# Antibody Fv variants against a SiaC family protein

The target was a SiaC family regulatory phosphoprotein domain-containing protein from unclassified Bacteroidota.

Target sequence (residues cited without a chain label): MNTLRIESTEISPKIVYDANKYHFEIIGESRPENVREFYDPVIEWMDNFINEINIEKELNFDFKLEYFNSSSAKYILDILYKLTEYNAKGLIITINWYYEDGDDDMLEAGQEMSRMVSFKFNYVIILD

Starting Fv (heavy chain HC and light chain LC, each numbered sequentially): VH: QVQLQESGAELVRPGASVKLSCKASGYTFTMYPMNWVKQRPGQGLEWIGNIIPFFDIINYNQKFKDKATLTVDKSSNTAYIQLSSPTSEDSAVYYCTRIGGDESYWGQGTTLTVSA VL: DIQLTQSPALMSASPGEKVTMTCSASSSVNSVYWYQQKPRSSPKPWIYLTDDLYSGVPARFSGSGSGTSYSLTISSMEAEDAATYYCQQFYYYRLTFGGGTKLELK

Predicted starting complex, target first:
Amino acid sequence: MNTLRIESTEISPKIVYDANKYHFEIIGESRPENVREFYDPVIEWMDNFINEINIEKELNFDFKLEYFNSSSAKYILDILYKLTEYNAKGLIITINWYYEDGDDDMLEAGQEMSRMVSFKFNYVIILD
Amino acid sequence: QVQLQESGAELVRPGASVKLSCKASGYTFTMYPMNWVKQRPGQGLEWIGNIIPFFDIINYNQKFKDKATLTVDKSSNTAYIQLSSPTSEDSAVYYCTRIGGDESYWGQGTTLTVSA
Amino acid sequence: DIQLTQSPALMSASPGEKVTMTCSASSSVNSVYWYQQKPRSSPKPWIYLTDDLYSGVPARFSGSGSGTSYSLTISSMEAEDAATYYCQQFYYYRLTFGGGTKLELK
């Protein structure tokens, strides 16, 4: 599969899903005006990827979100649940949840999502 | 200590809307999903739906989406389930529960009886 | 939704017997939770994430499985183990329960 690449805007994150390196990332702020229009292609790409999973590889997923609103949170949860679907098919997955030093809200958001999906995250502090 | 305190038993006539409550204490209410589970006498457990207060997300089991309405009051740490147009099929024990990871807490259950 | 089928629906065991009950999922899941329920009581958390015991659960209990096939085992039946056991799974943000296995003391 080709890499999924979406460049960031002031209100939407950068997305890079590298299907060859098995390294996926979401970076920046997520408050798009049309959350469905933004995230539907991301979910569709992930739906197609399930058919090409090589369980001999290990997926690393970096969540480097500075902020996200409620409507984005729903899609972020859907992405996380899709990852658990990959794991149920045998793929080893590491989820890295990044947060800035002192951003307790972002750390807590990651902890809540980890409990919801019943999947352990690595929490990575961003220092200057 | 985590506690989920449900409202008392209810006896209602068919069609009379009813609202059950679950007051949470001992944890940060908004940080955890609140689930509702139905159990008819002598029957198994059925998931009705949940609310994820931190993200303002509500999910329903499709079977219950036209029967149940889930809400929360974040200021009082209370979750609610409202049952529309109750029938004898709605006579059951209703549990609120917080499940996730290594944690699982259940309310004591509220018995709803729908009589003729 | 993913369906969980528990087998057997009803079983009995004498003290000291090994007990095994199963939970089958209609499609692959990551893990299964187990609950013990006695009459007129709310379900008690018993096993989480397939094979981890909740605090206070006796060591004679164990869980195992992967994919679509999961089990709960009691290495040596005791009278207090007579109860109904439910399996449960998460799929996305939804929960599904099995129909239960009622375990009686013989």
């Amino acid at each position: 599969m080709n890499t999924l690449r979406i460049e960031s805007t002031e209100i939407s994150p950068k997305i890079v899903y590298d299907a060859n390196k098995y390294h996926f990332e979401i970076i920046g702020e997520s408050r798009p005006e049309n959350v469905r229009e933004f995230y539907d292609p991301v979910i569709e790409w992930m739906d197609n990827f399930i058919n090409e999973i090589n369980i001999e590889k290990e997926l690393n997923f970096d969540f480097k979100l500075e902020y996200f609103n409620s409507s984005s949170a729903k899609y972020i949860l859907d992405i996380l649940y899709k990852l658990t679907e990959y794991n149920a098919k045998g793929l080893i997955i590491t989820i890295n949840w990044y947060y800035e030093d002192g951003d307790d809200d972002m750390l807590e958001a990651g902890q809540e999502m980890s409990r919801m999906v019943s999947f352990k995250f690595n929490y990575v502090i961003i220092l200057d | 200590q985590v506690q989920l305190q449900e409202s008392g038993a209810e006896l209602v006539r068919p069609g009379a809307s009813v609202k059950l409550s679950c007051k949470a204490s001992g944890y940060t209410f908004t940080m955890y999903p609140m689930n509702w589970v139905k159990q008819r006498p002598g029957q198994g457990l059925e998931w009705i739906g949940n609310i994820i207060p931190f993200f303002d997300i509500i999910n329903y089991n499709q079977k219950f989406k036209d029967k149940a309405t889930l809400t929360v009051d974040k200021s009082s740490n209370t979750a609610y389930i409202q049952l529309s147009s109750p029938t004898s099929e709605d006579s059951a024990v209703y549990y609120c529960t917080r499940i996730g990871g290594d944690e699982s807490y259940w309310g004591q259950g509220t018995t709803l009886t729908v009589s003729a | 939704d993913i369906q969980l089928t528990q087998s057997p629906a009803l079983m009995s065991a004498s003290p000291g017997e090994k007990v095994t009950m199963t939970c089958s999922a209609s499609s692959s899941v990551n893990s299964v939770y187990w609950y013990q329920q006695k009459p007129r009581s709310s379900p008690k958390p018993w096993i989480y994430l397939t094979d981890d015991l909740y605090s206070g659960v006796p060591a004679r209990f164990s869980g195992s499985g992967s994919g679509t096939s999961y089990s709960l085992t009691i290495s040596s039946m005791e009278a207090e183990d007579a109860a109904t056991y439910y399996c449960q799974q998460f799929y996305y943000y939804r929960l599904t329960f099995g129909g239960g296995t009622k375990l009686e003391l013989k």

Structures and binding changes alike were computed, and none was checked by measurement.

## Variant 1

HC M31F and F55L were combined with LC N30L and S31A. HC Met31 had grazed Glu112, and HC Phe55, in CDR-H2, had rested on Ala73, Leu77, Met113 and Met116. LC Asn30 had hydrogen-bonded to the backbone of Thr84 and Ala88, while LC Ser31 had no stable contact.

The variant ranked lower than the starting design, which remained the reference. It could not be placed reliably on the target. Leucine may have covered the hydrophobic patch less well than HC Phe55, but no single cause could be separated.

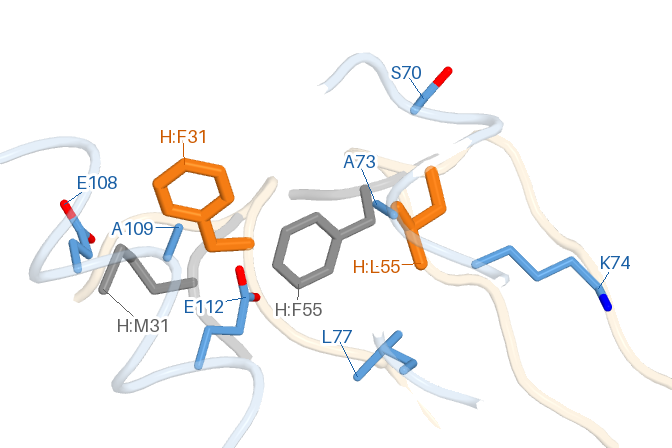
HC F55L and M31F are shown with target Ala73, Leu77 and Glu112, with old side chains gray, new ones orange and target residues blue. Each close-up shows one of several predicted models, with close polar atoms joined by dashes; the discussion ignores those that don't recur across predictions.

## Variant 2

The substitutions were HC I57L and G101L with LC Y91R and Y92D. HC Ile57 had packed against Lys74, HC Gly101 had brushed Arg115 and Ser118, and LC Tyr91 had just reached Glu85. LC Tyr92, in CDR-L3, had packed against and hydrogen-bonded to Tyr81, Lys82 and Glu85.

Predicted binding was weaker, and the reference stayed. The pose was uncertain. Aspartate at LC 92 removed a well-connected ring and might also have repelled Glu85.

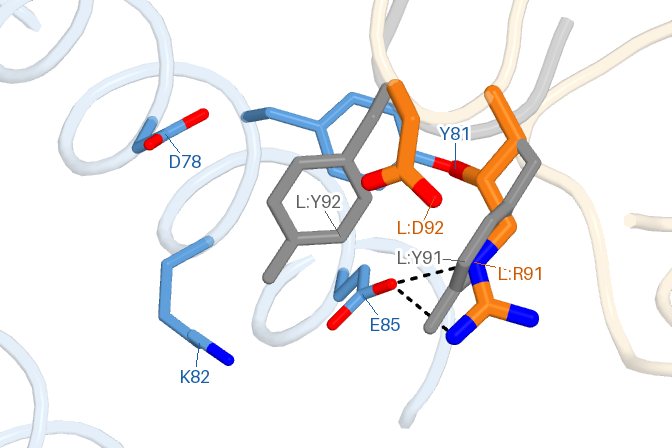
LC Y92D and Y91R are shown with target Tyr81, Lys82 and Glu85.

## Variant 3

LC F90L alone replaced a CDR-L3 phenylalanine that had only skimmed Ser118.

This variant was predicted to bind more tightly and became the reference. LC Leu90 lightly touched Tyr81, Met116, Val117 and Ser118, and HC Phe55 gained packing against Lys74. The smaller, more flexible side chain perhaps let the surrounding loops settle better.

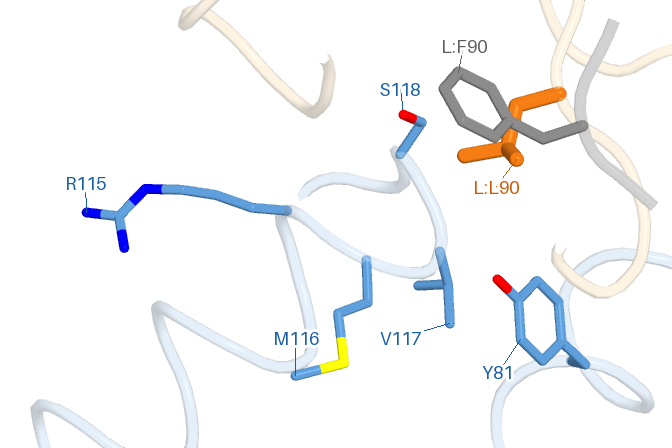
LC F90L is shown with target Tyr81, Met116, Val117 and Ser118.

## Variant 4

HC G101K accompanied LC S31R, Y33F and L90R. The backbone of HC Gly101, in CDR-H3, had hydrogen-bonded to Arg115 and Ser118. LC Tyr33 had also bonded to Ser118, which LC Ser31 grazed, and LC Leu90 had lain lightly against the Val117 region.

The combination ranked lower and was dropped. No dependable pose emerged. Added positive charge near Arg115 and Lys120 was a plausible cost, as was losing the LC Tyr33 hydroxyl.

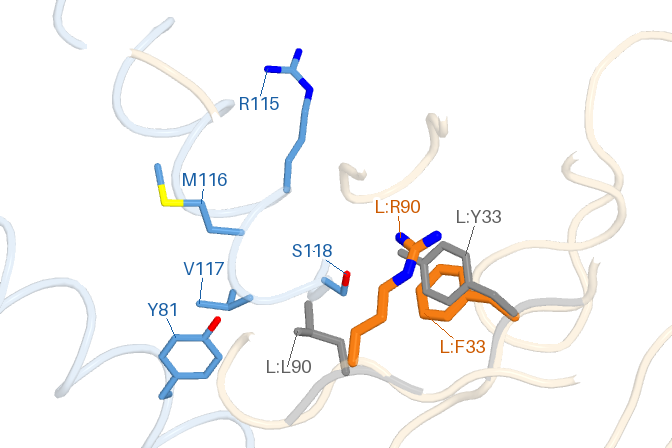
LC L90R and Y33F, overlaid on the reference pose, are shown with target Arg115, Val117 and Ser118.

## Variant 5

HC Y32F was paired with LC Y93I. HC Tyr32, in CDR-H1, had packed against Glu112 and hydrogen-bonded to Arg115. LC Tyr93, in CDR-L3, had lain on Leu77 and Tyr81 and hydrogen-bonded to Asp78.

The pair was predicted to bind much more weakly and was discarded. Its placement was unresolved. Both positions lost a hydroxyl, and LC 93 also lost its ring, probably weakening the hold on the Asp78 helix.

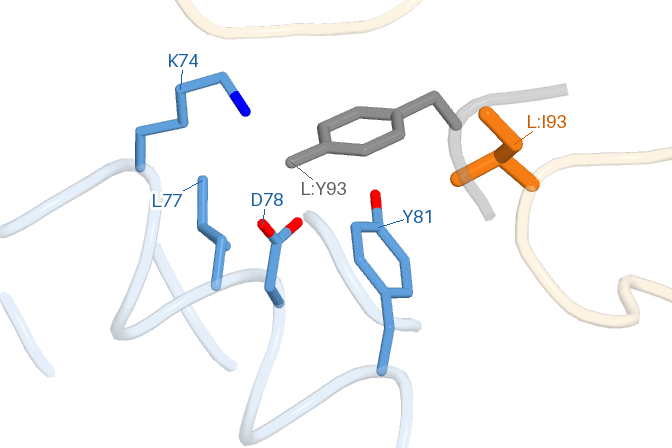
LC Y93I is shown with target Leu77, Asp78 and Tyr81.

## Variant 6

HC F55W joined LC N30D, L90D and Y93W. HC Phe55 had contacted Ala73 and Lys74, and LC Asn30 had bonded to Thr84, Asn87 and Ala88. LC Leu90 had lightly touched Met116 and Val117, while LC Tyr93 had engaged Leu77, Asp78 and Tyr81.

The variant ranked far below the reference, which was kept. There was no trustworthy pose. The tryptophans may have been too bulky, and aspartate at LC 90 would have put charge beside nonpolar side chains.

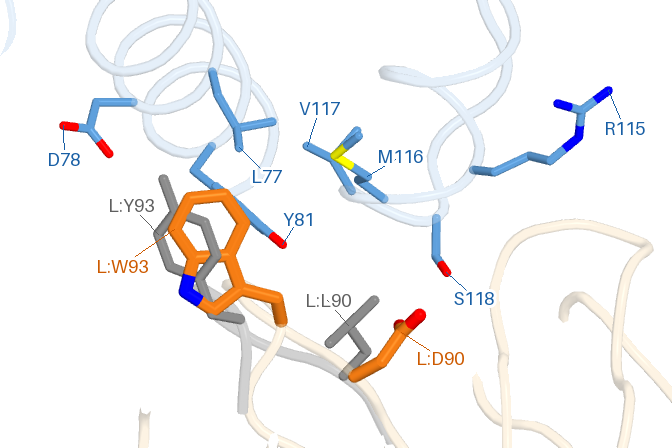
LC Y93W and L90D, overlaid on the reference pose, are shown with target Asp78, Tyr81, Met116 and Val117.

## Variant 7

HC P33M and LC Y91S replaced a CDR-H1 proline that had packed on Met116 and a tyrosine that had barely reached Glu85.

Tighter binding was predicted, and both substitutions were carried forward. HC Met33 only brushed Tyr81 and Met116, and LC Ser91 made no lasting contact. The contacts did not explain the gain.

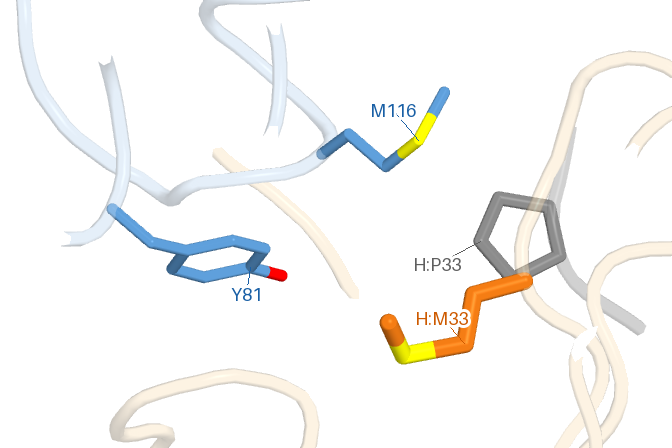
HC P33M is shown with target Tyr81 and Met116.

## Variant 8

HC Y32A came with LC Y33S, D52N and Y93P. HC Tyr32 had hydrogen-bonded to Arg115, LC Tyr33 to Ser118 and LC Tyr93 to Asp78. LC Asp52, in CDR-L2, had formed a salt bridge with Lys120.

The set ranked lower and was not kept. All three new LC residues lost steady contact, and HC Ala32 merely grazed Glu112. The Fv shifted, bringing HC Thr28 and Met31 against Glu108, which apparently did not make up for the lost polar anchors.

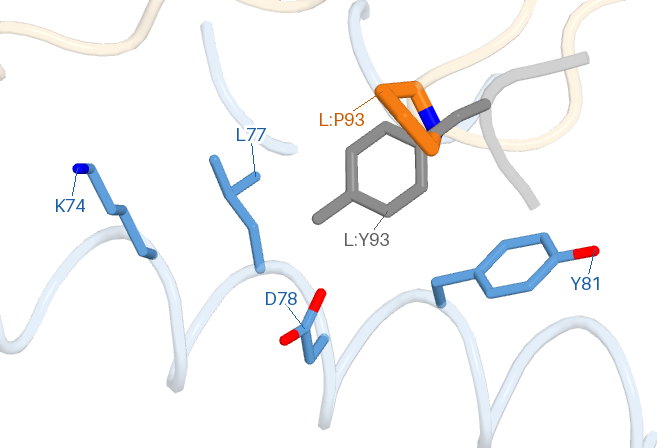
LC Y93P is shown with target Leu77, Asp78 and Tyr81.

## Variant 9

HC F55Y and I57L were made with LC N30F and Y93F. HC Phe55 had covered Ala73, Lys74, Leu77 and Met116, and HC Ile57 had touched Lys74. LC Asn30 had bonded to the Thr84 and Ala88 backbone, and LC Tyr93 to Asp78.

Much weaker binding was predicted, so the reference held. The model gave no clear pose. Possible causes included a hydroxyl added at the greasy HC 55 site, one removed at LC 93, and bulk at LC 30.

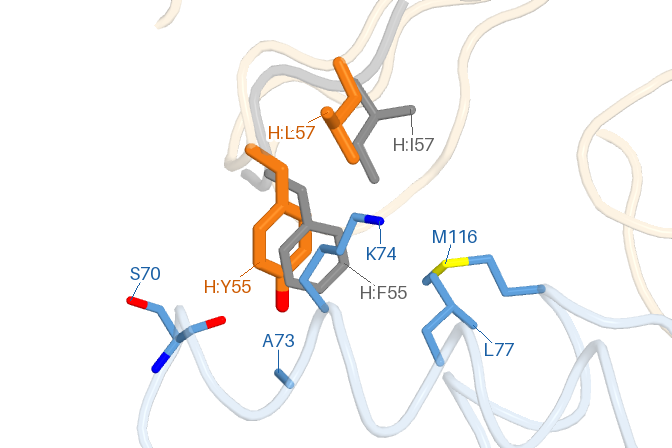
HC F55Y and I57L, overlaid on the reference pose, are shown with target Ala73, Lys74, Leu77 and Met116.

## Variant 10

HC I57F was combined with LC N30S. HC Ile57 had leaned on Lys74. LC Asn30, in CDR-L1, had bonded to the Thr84 and Ala88 backbone and packed against Phe119.

This pair ranked higher and became the reference. HC Phe57 stayed on Lys74, and LC Tyr93 traded packing on Leu77 for Lys74. LC Ser30 sat against Asn87 and Ala88 without the old hydrogen bonds, so those were evidently dispensable. An aromatic face may have suited the long lysine side chain, though neither substitution was tested alone.

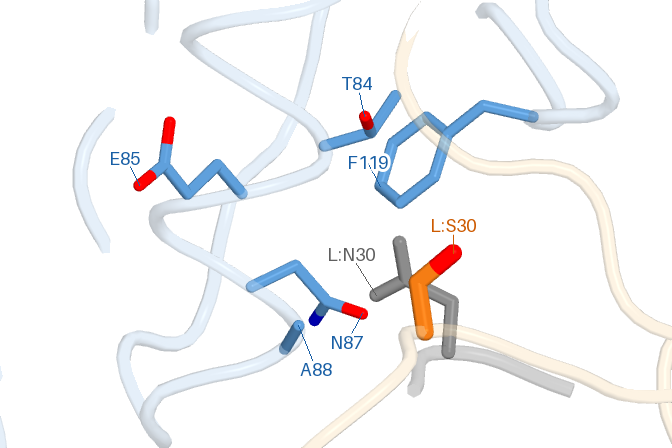
LC N30S is shown with target Thr84, Asn87, Ala88 and Phe119.

## Variant 11

LC D52K and Y92T replaced the aspartate paired with Lys120 and the tyrosine that had packed on Tyr81 and hydrogen-bonded to Lys82.

The variant was predicted to bind far more weakly and was set aside. It had no reliable pose. The new lysine probably repelled Lys120, while threonine lacked the ring's reach.

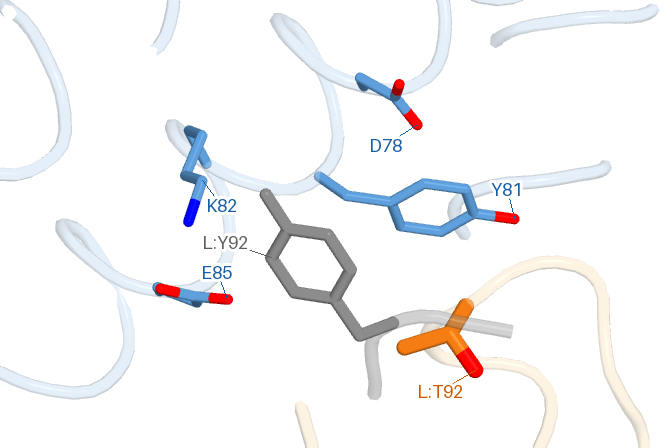
LC Y92T is shown with target Tyr81, Lys82 and Glu85.

## Variant 12

HC Y32L accompanied LC Y93D. HC Tyr32 had by then only skimmed Glu112, Arg115 and Met116. LC Tyr93 had hydrogen-bonded to Lys74 and Asp78 and packed against Lys74 and Tyr81.

The ranking was lower, leaving the reference unchanged. Neither new residue held a contact. The pose shifted, forming a salt bridge from HC Arg98 to Glu112 but breaking the HC Gly101 backbone bonds. Aspartate at LC 93 probably suffered from lacking a ring and from sharing the charge of Asp78.

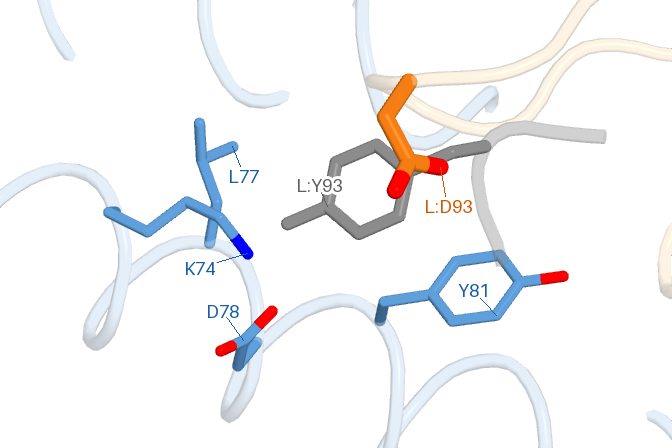
LC Y93D is shown with target Lys74, Asp78 and Tyr81.

## Variant 13

HC F57E replaced the ring on Lys74, and LC L90F restored phenylalanine where leucine had lightly touched Tyr81 and the Val117 region.

The variant ranked much lower and was dropped. Yet HC Glu57 formed a salt bridge with Lys74, and LC Phe90 packed against Tyr81, Met116 and Val117. These contacts did not account for the loss, although variant 3 had already favored leucine at LC 90. An exposed salt bridge may also have been worth less than the ring.

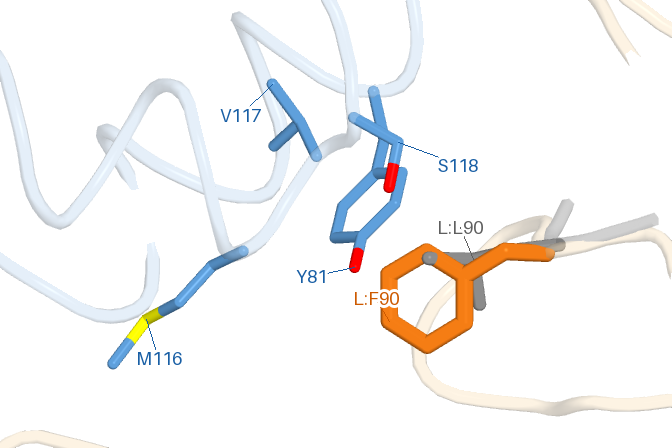
LC L90F is shown with target Tyr81, Met116 and Val117.

## Variant 14

HC Y32S, F54L and I99A were combined with LC S31A. HC Tyr32 had grazed Glu112, Arg115 and Met116, and HC Phe54 had packed on Ser70. HC Ile99 had no steady contact, and LC Ser31 had brushed Ser118.

The variant was predicted to bind more tightly and became the reference. HC Leu54 stayed on Ser70, HC Ser32 grazed Glu112 and Met116, HC Ala99 just reached Arg115, and LC Ala31 made no stable contact. HC Met31 gained packing on Ala109 and Glu112, and HC Arg98 paired with Glu112, while the HC Gly101 backbone bonds were lost. Smaller side chains may together have let the heavy chain reseat on this helix.

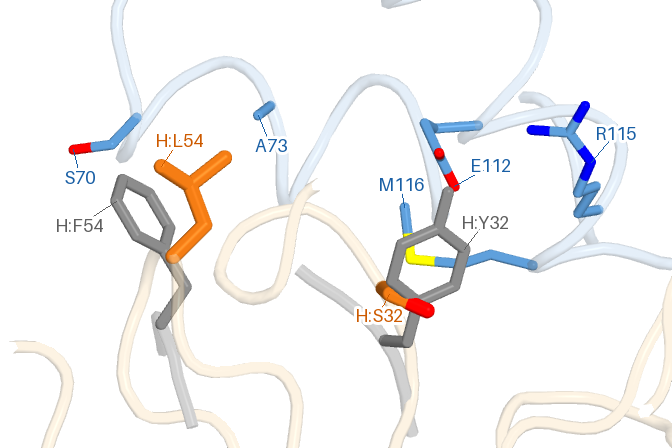
HC Y32S and F54L are shown with target Ser70, Glu112 and Met116.

## Final design and target preferences

Variant 14 was the best overall and ranked far higher than the start, with a confidently predicted interface. It carried HC Y32S, P33M, F54L, I57F and I99A, and LC N30S, S31A, F90L and Y91S.

Final sequence: VH: QVQLQESGAELVRPGASVKLSCKASGYTFTMSMMNWVKQRPGQGLEWIGNIIPLFDFINYNQKFKDKATLTVDKSSNTAYIQLSSPTSEDSAVYYCTRAGGDESYWGQGTTLTVSA VL: DIQLTQSPALMSASPGEKVTMTCSASSSVSAVYWYQQKPRSSPKPWIYLTDDLYSGVPARFSGSGSGTSYSLTISSMEAEDAATYYCQQLSYYRLTFGGGTKLELK

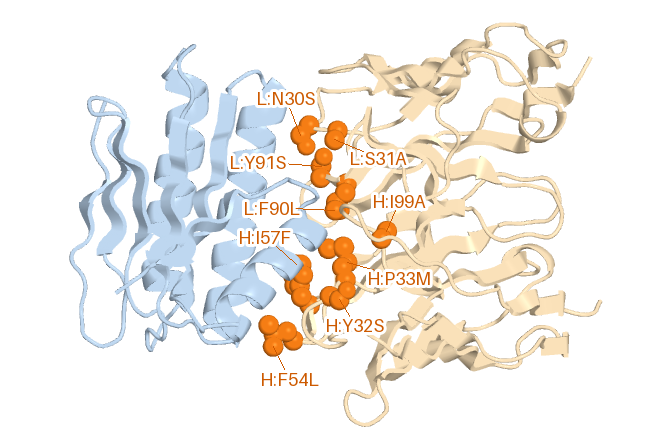
The whole final complex is shown with the target pale blue, the Fv pale orange and side chains differing from the start as orange spheres.

The predictions favored aromatic side chains along the target helix from Ala73 to Glu85: phenylalanines at HC 55 and 57 near Lys74, and tyrosines at LC 92 and 93, whose rings packed on Tyr81 and whose hydroxyls could reach Lys82, Glu85 and Asp78. Every variant that replaced HC Phe55, LC Tyr92 or LC Tyr93 ranked lower, though each also carried other substitutions.

On the Ala109 to Val117 helix, the predictions favored nonpolar packing from HC Met31, HC Ile52 and LC Leu90, the last being the only substitution tested alone. Polar partners completed the modelled interface: HC Arg98 for Glu112, HC Glu103 for Arg115, LC Tyr33 for Ser118 and LC Asp52 for Lys120. Serine was accommodated at HC 32 and LC 30.

The lower-ranked variants argued against aromatic or charged residues at LC 90, large side chains at HC 101, loss of the negative charge at LC 52, and trading interface rings for acidic residues, even where a new salt bridge formed.